# Substitutions in a minibinder against a DUF4015 domain-containing protein

The binder covered a largely helical surface, with a hydrophobic stretch flanked by charged and polar side chains, on a DUF4015 domain-containing protein from a marine sediment metagenome. All structures and effects on binding were computed, so they are plausible estimates rather than measurements.

Target sequence: MNSPDWYSPDSIDYSSSQIIWLMPHLQDIKTGFWPPRHSEVGYSGSSKGRVINKEAKFTKPCIVAAELEVKIEKQGLDGILLEYIYSNPQNYYENVQHVANALRVPTDEIFQRMRKTLERMTQ

Starting binder sequence: SEKKKKIKKALDEANKKLKKWRREKSEVALERREALESGSEEELEKVEKKKENMNKEFLEFLIKALKIARKLEKMN

This is the structural model for those sequences.
């Protein structure tokens, strides 16, 4: 099953994929702006209109941002590094290379460090 | 280990500064929202440049903190 390009606030359970997806949007979410869904909804006819599950729990953008901030803070410097690396997806590999070069370590060491940090954050 | 205490203190100071930078990022995000709502292209451009400069300074500071932390790890 492919990961979605978009998550609703109510679907956030802070899996590794969701944490990574949230990082580029964190600053906007902190101000109350959840990223819009880009895909159009297909219709199966008027008899199958989509109904919002009234029993579903809803998580507001500010609550998601606050919870993610707490998770980042608990990781100390590793959490800050993770935020930096994943906040700019078009520059993500360049960010890893920059950090690896500055620390004189292989890029694999940075990737593994971030993987371990993500695993701790999903707990 | 007087040397280790100095390095640990430097790491603590670096962590405090990084937390300050993260709060400043939140302030810039609010400035960006205000610029968007005003409709001023000039104000939006100013905020985007401020954001870009802040990200560059943040990276330099983050790398400095990472080097300090690595130095401490090697002493343990």

The 76-residue binder laid its second helix along target L77, I80, L81, Y84, A102 and L103. Its first helix reached target Q27, K30, T31 and F33 and formed salt bridges with E69 and E83. Each trial was compared with the best design so far, called the working design, which was initially the starting binder.

## Trial 1: S26I and L66K

With S26I and L66K, predicted binding fell sharply. Binder S26, in the first helix, had hydrogen-bonded to target K30, while L66, in the second, had rested against target L77, L81 and L103. The variant could not be placed reliably. Losing the hydroxyl, burying a charge, or both could have been responsible.

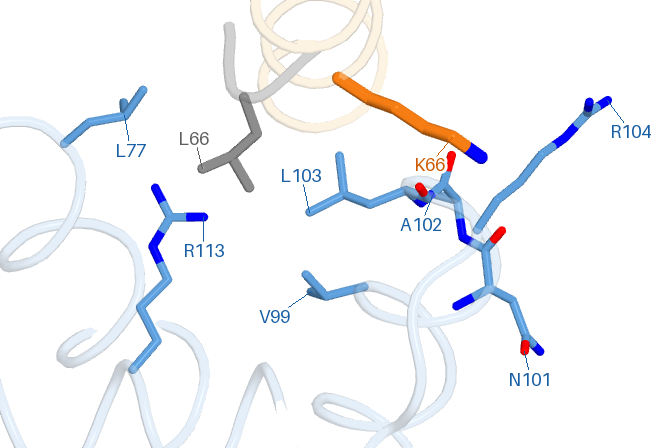
L66K is overlaid on the earlier design's pose near target L77, L103 and R113, with the old side chain gray, the new one orange and target residues blue. In every panel, a dashed line is a polar contact in that particular model; a bond that most other predictions lack is treated as absent in the text.

## Trial 2: A65D

For A65D, the prediction was reduced binding. The second-helix alanine had touched target L77, whereas aspartate made no stable contact, probably because a carboxylate suits a leucine neighbor poorly. The pose shifted: binder W21 gained packing against target E83 and Y84, but contacts with target K30, T31 and F33 were lost.

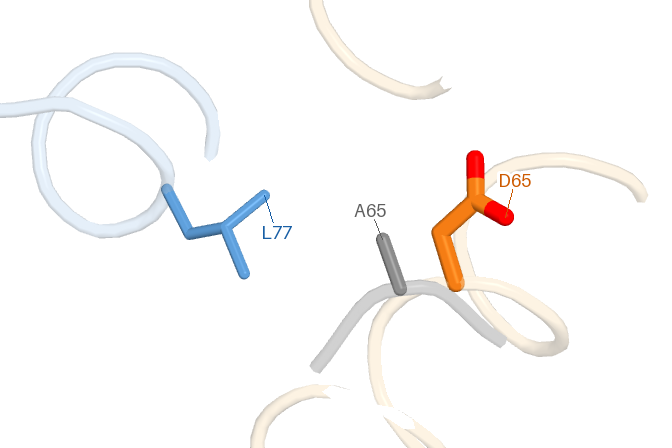
A65D is shown beside target L77.

## Trial 3: L62F and I63E

When L62F and I63E were combined, modelled binding dropped steeply. In the second helix, L62 had nestled among target I80, L81 and Y84, and I63 had met target A102. No dependable pose emerged. Crowding by the ring and burial of the acid were both plausible causes.

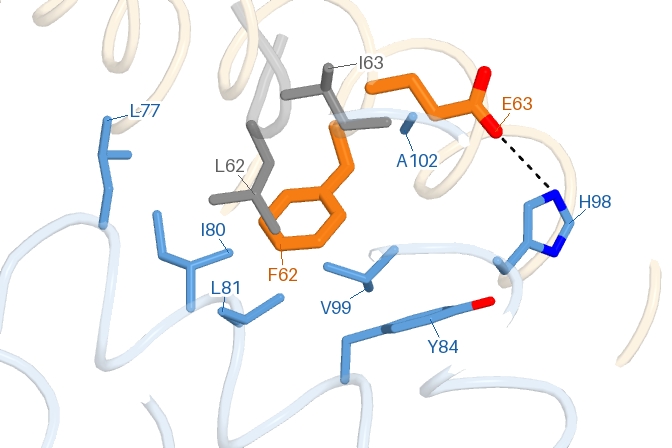
L62F and I63E are shown with target I80, L81, Y84 and A102.

## Trial 4: I63R

After I63R, the predicted affinity was much lower. Replacing only the isoleucine that lay against target A102 left the binding position uncertain. This nonpolar spot appeared unable to accommodate a long, charged side chain.

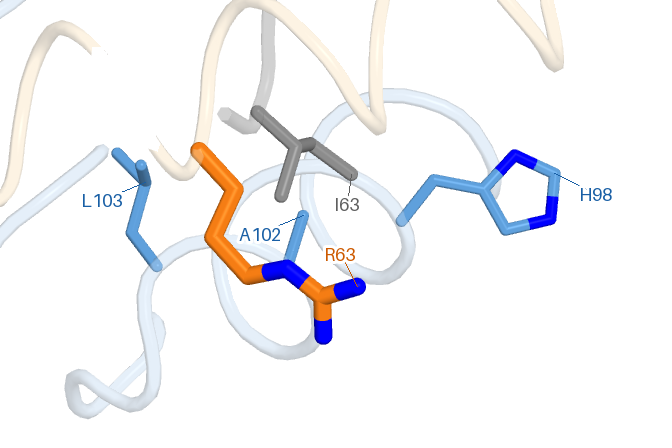
I63R is shown near target H98, A102 and L103.

## Trial 5: L66I

The computed effect of L66I on binding was roughly neutral. Isoleucine kept the leucine's contacts with target L77, L81 and L103, suggesting that this patch tolerated a differently branched hydrophobic side chain. The working design retained leucine.

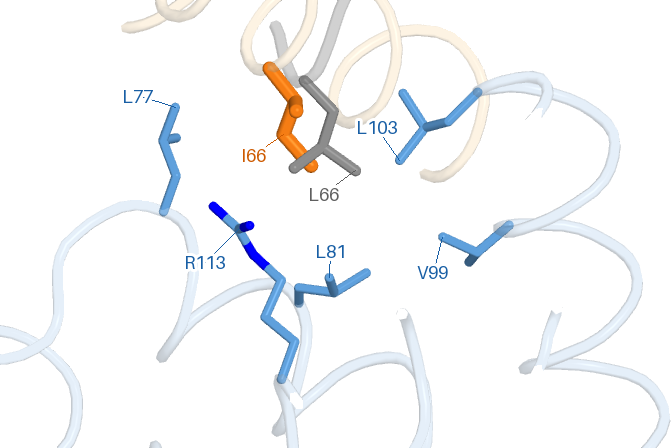
L66I is shown with target L77, L81 and L103.

## Trial 6: R32E

With R32E, predicted binding stayed about level. The first-helix arginine had only grazed target D28, and glutamate formed no lasting contact. The charge reversal, probably too peripheral to matter, was not kept.

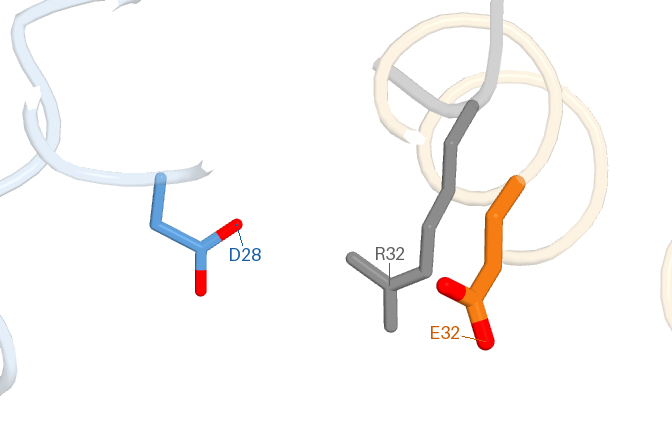
R32E is shown beside target D28.

## Trial 7: R33L and F58L

For R33L with F58L, the prediction was essentially unchanged binding. First-helix R33 had hydrogen-bonded to the backbone of target T31 and leaned on target F33; leucine merely brushed T31. Second-helix F58 had contacted target I80 and Y84; leucine only skimmed I80. The original contacts therefore seemed dispensable, though neither substitution was adopted.

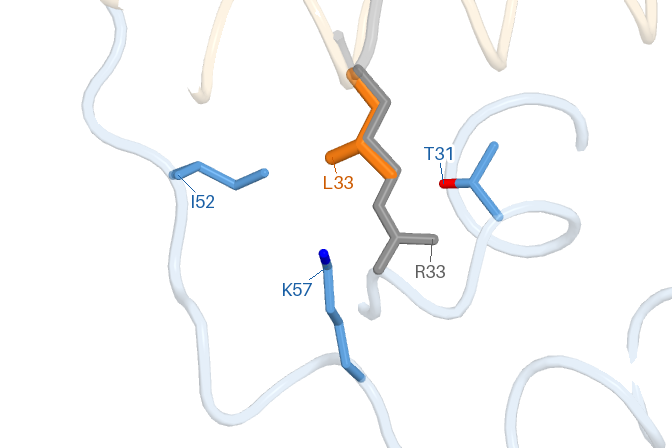
R33L is shown near target T31, I52 and K57, with the old binder overlaid on the new pose.

## Trial 8: L30K and I63R

When L30K accompanied I63R, modelled binding declined greatly. First-helix L30 had touched target T31, and I63 had touched target A102, but the variant had no trustworthy pose. I63R alone had done the same, so little could be learned about L30K.

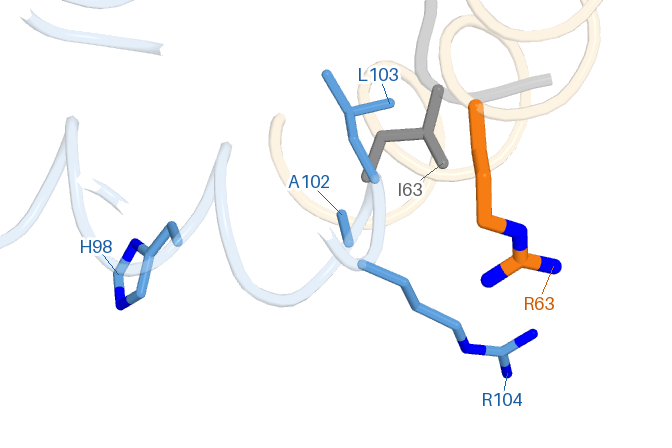
I63R is shown near target H98, A102, L103 and R104.

## Trial 9: R33V and F58Y

After R33V and F58Y, the predicted affinity was about the same. Valine sat against target T31, without arginine's hydrogen bond or its contact with target F33. Tyrosine kept target I80 but lost Y84. Both binder positions again appeared tolerant, and the working design stood.

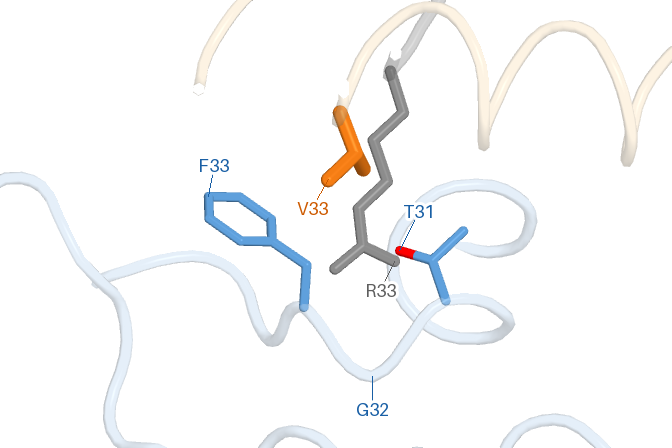
R33V is shown with target T31, G32 and F33.

## Trial 10: L30M

The computed effect of L30M on binding was negligible. Methionine lay against target T31 as leucine had, consistent with an exchange between similarly sized nonpolar residues. It was not carried forward.

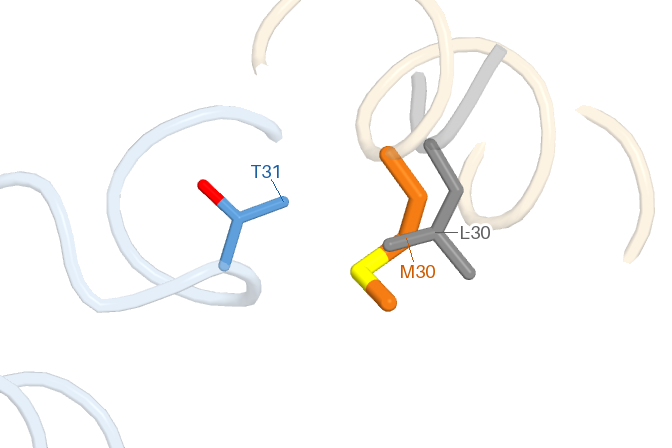
L30M is shown beside target T31.

## Trial 11: L66D

With L66D, predicted binding went down drastically. Where leucine had fitted against target L77, L81 and L103, aspartate yielded no credible pose. Stripping water from a charge among these leucines was probably costly, which would also fit the earlier variant containing L66K.

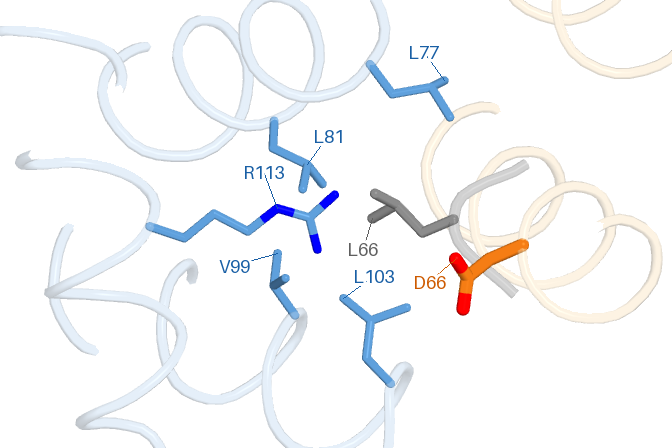
L66D is shown with target L77, L81, L103 and R113.

## Trial 12: L62A

For L62A, the prediction was weaker binding. Leucine had spanned target I80, L81 and Y84, whereas alanine scarcely reached I80, presumably leaving the hydrophobic interface underfilled. The salt bridge from binder R22 to target E69 also disappeared.

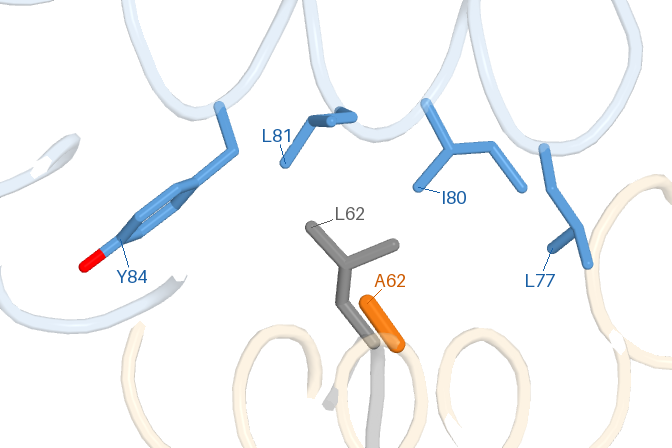
L62A is shown with target I80, L81 and Y84.

## Trial 13: L66Y

When L66Y was introduced, modelled binding rose. Tyrosine preserved the packing against target L77, L81 and L103, and added hydrogen bonds to the backbone of L77 and D78 and to the D78 side chain. Its ring apparently satisfied the hydrophobic patch while its uncharged hydroxyl reached polar partners. Binder N55 also gained packing and a backbone hydrogen bond with target Y84, which binder L62 no longer touched. This variant became the working design.

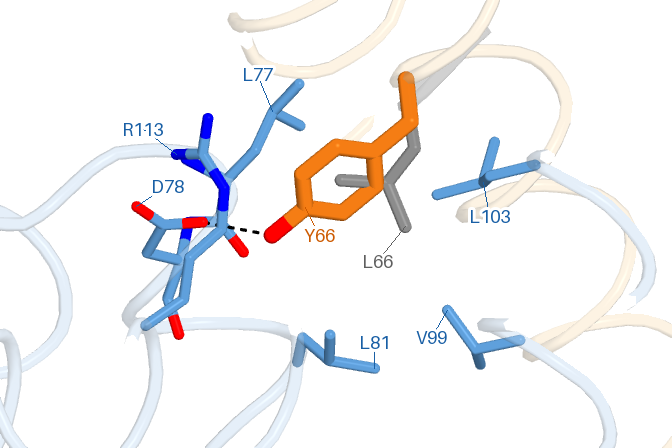
L66Y is shown with target L77, D78, L81 and L103.

## Trial 14: L72I and K74R

After L72I and K74R, the predicted affinity was higher. Neither of these second-helix positions held a persistent contact with the target before or after, so their contacts did not explain the gain, and neither substitution could be credited individually. Both joined L66Y in the working design.

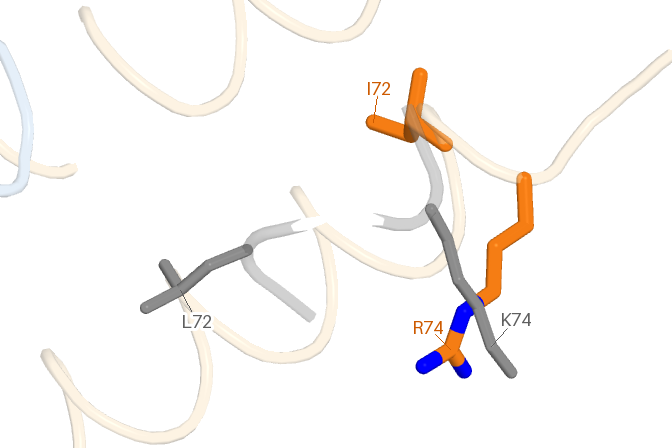
L72I and K74R are shown with the old binder overlaid on the new pose and no target residue close enough to draw.

## Trial 15: K46R and L59T

The computed effect of K46R with L59T on binding was strongly detrimental. In the second helix, position 46 had no regular target partner as lysine or arginine. L59 had contacted target Y84 and H98, but threonine kept only Y84. Binder K25 lost its salt bridge to target E83, and binder N55 its hydrogen bonds to target Y84 and N88. L59T was the likelier cause, though not isolated here.

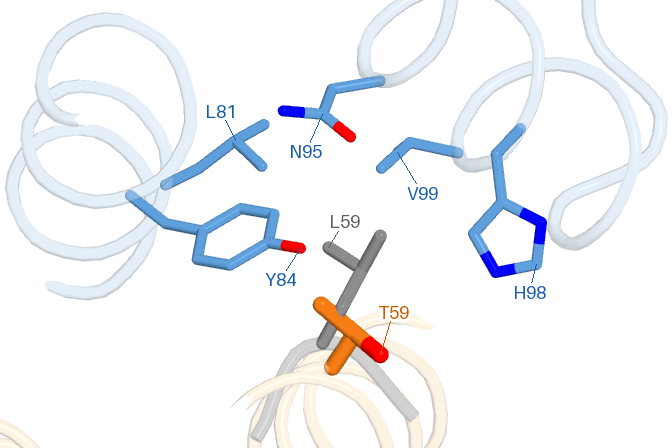
L59T is shown with target Y84, N95 and H98.

## Trial 16: L11Y

With L11Y, predicted binding barely moved. In the first helix, tyrosine kept leucine's contacts with target G76 and L77 and added I80, while binder K25 lost its contacts with target Q27 and E83. The gain and losses may have offset each other, and the working design kept L11.

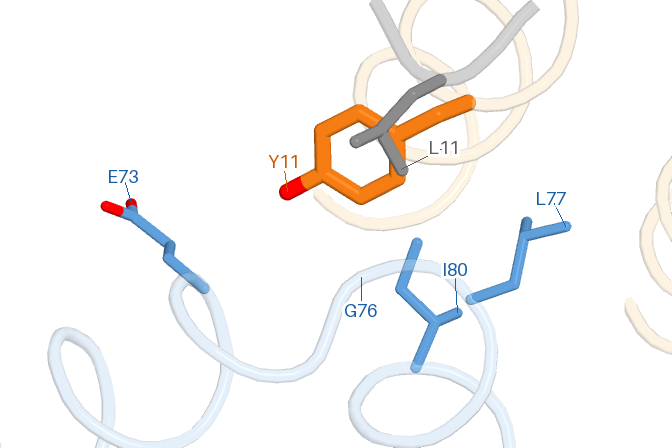
L11Y is shown with target G76, L77 and I80.

## Trial 17: L59T

For L59T alone, the prediction was greatly reduced binding, showing that K46R was not needed for the earlier decline. Threonine again kept target Y84 but lost H98. Binder K25 lost target Q27 and E83, and binder N55 lost its backbone hydrogen bond to target Y84. The shorter, more polar side chain probably filled the space between the target's rings poorly.

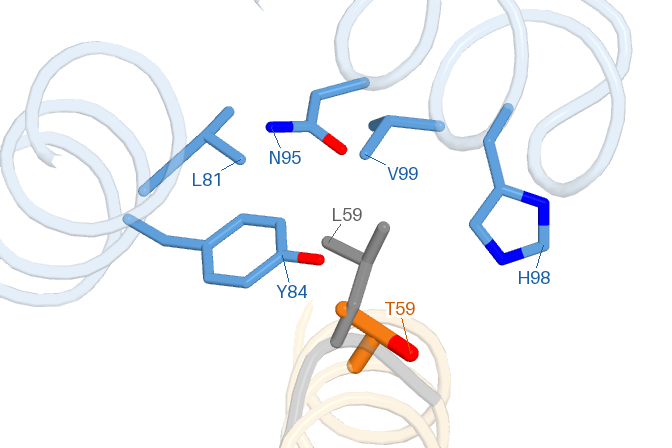
L59T is shown with target L81, Y84 and H98.

## The resulting design

The best design carried L66Y, L72I and K74R. It had a confidently modelled interface and was predicted to bind far better than the starting binder.

Final binder sequence: SEKKKKIKKALDEANKKLKKWRREKSEVALERREALESGSEEELEKVEKKKENMNKEFLEFLIKAYKIARKIERMN

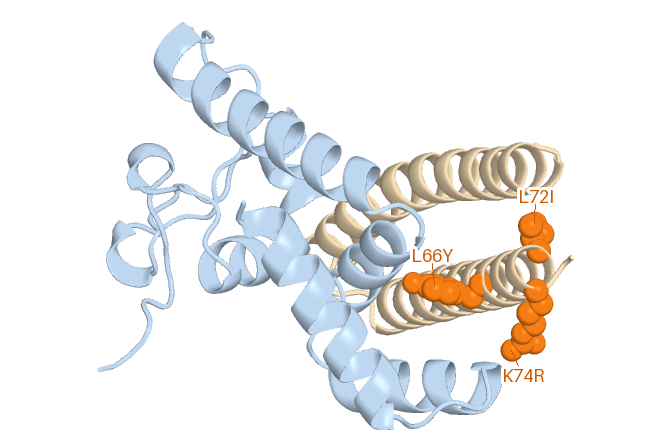
The whole final complex is shown with the target pale blue, the binder pale orange and the side chains that differ from the start as orange spheres.

## What the predictions favored

The predictions favored a nonpolar face on the binder's second helix: leucine at 59 against target Y84 and H98, leucine at 62 against I80 and L81, isoleucine at 63 against V99 and A102, and alanine at 65 against L77. At binder position 66, tyrosine was preferred, covering target L77, L81 and L103 while hydrogen-bonding to L77 and D78.

Polar contacts surrounded this core, including salt bridges from binder R22 and K25 to target E69 or E83, although neither binder residue was substituted. Binder positions 11, 30, 32, 33 and 58 tolerated some variation, and I72 with R74 was favored for unexplained reasons. The changes to avoid were charges at binder positions 63, 65 and 66, and shorter side chains such as threonine at 59 or alanine at 62.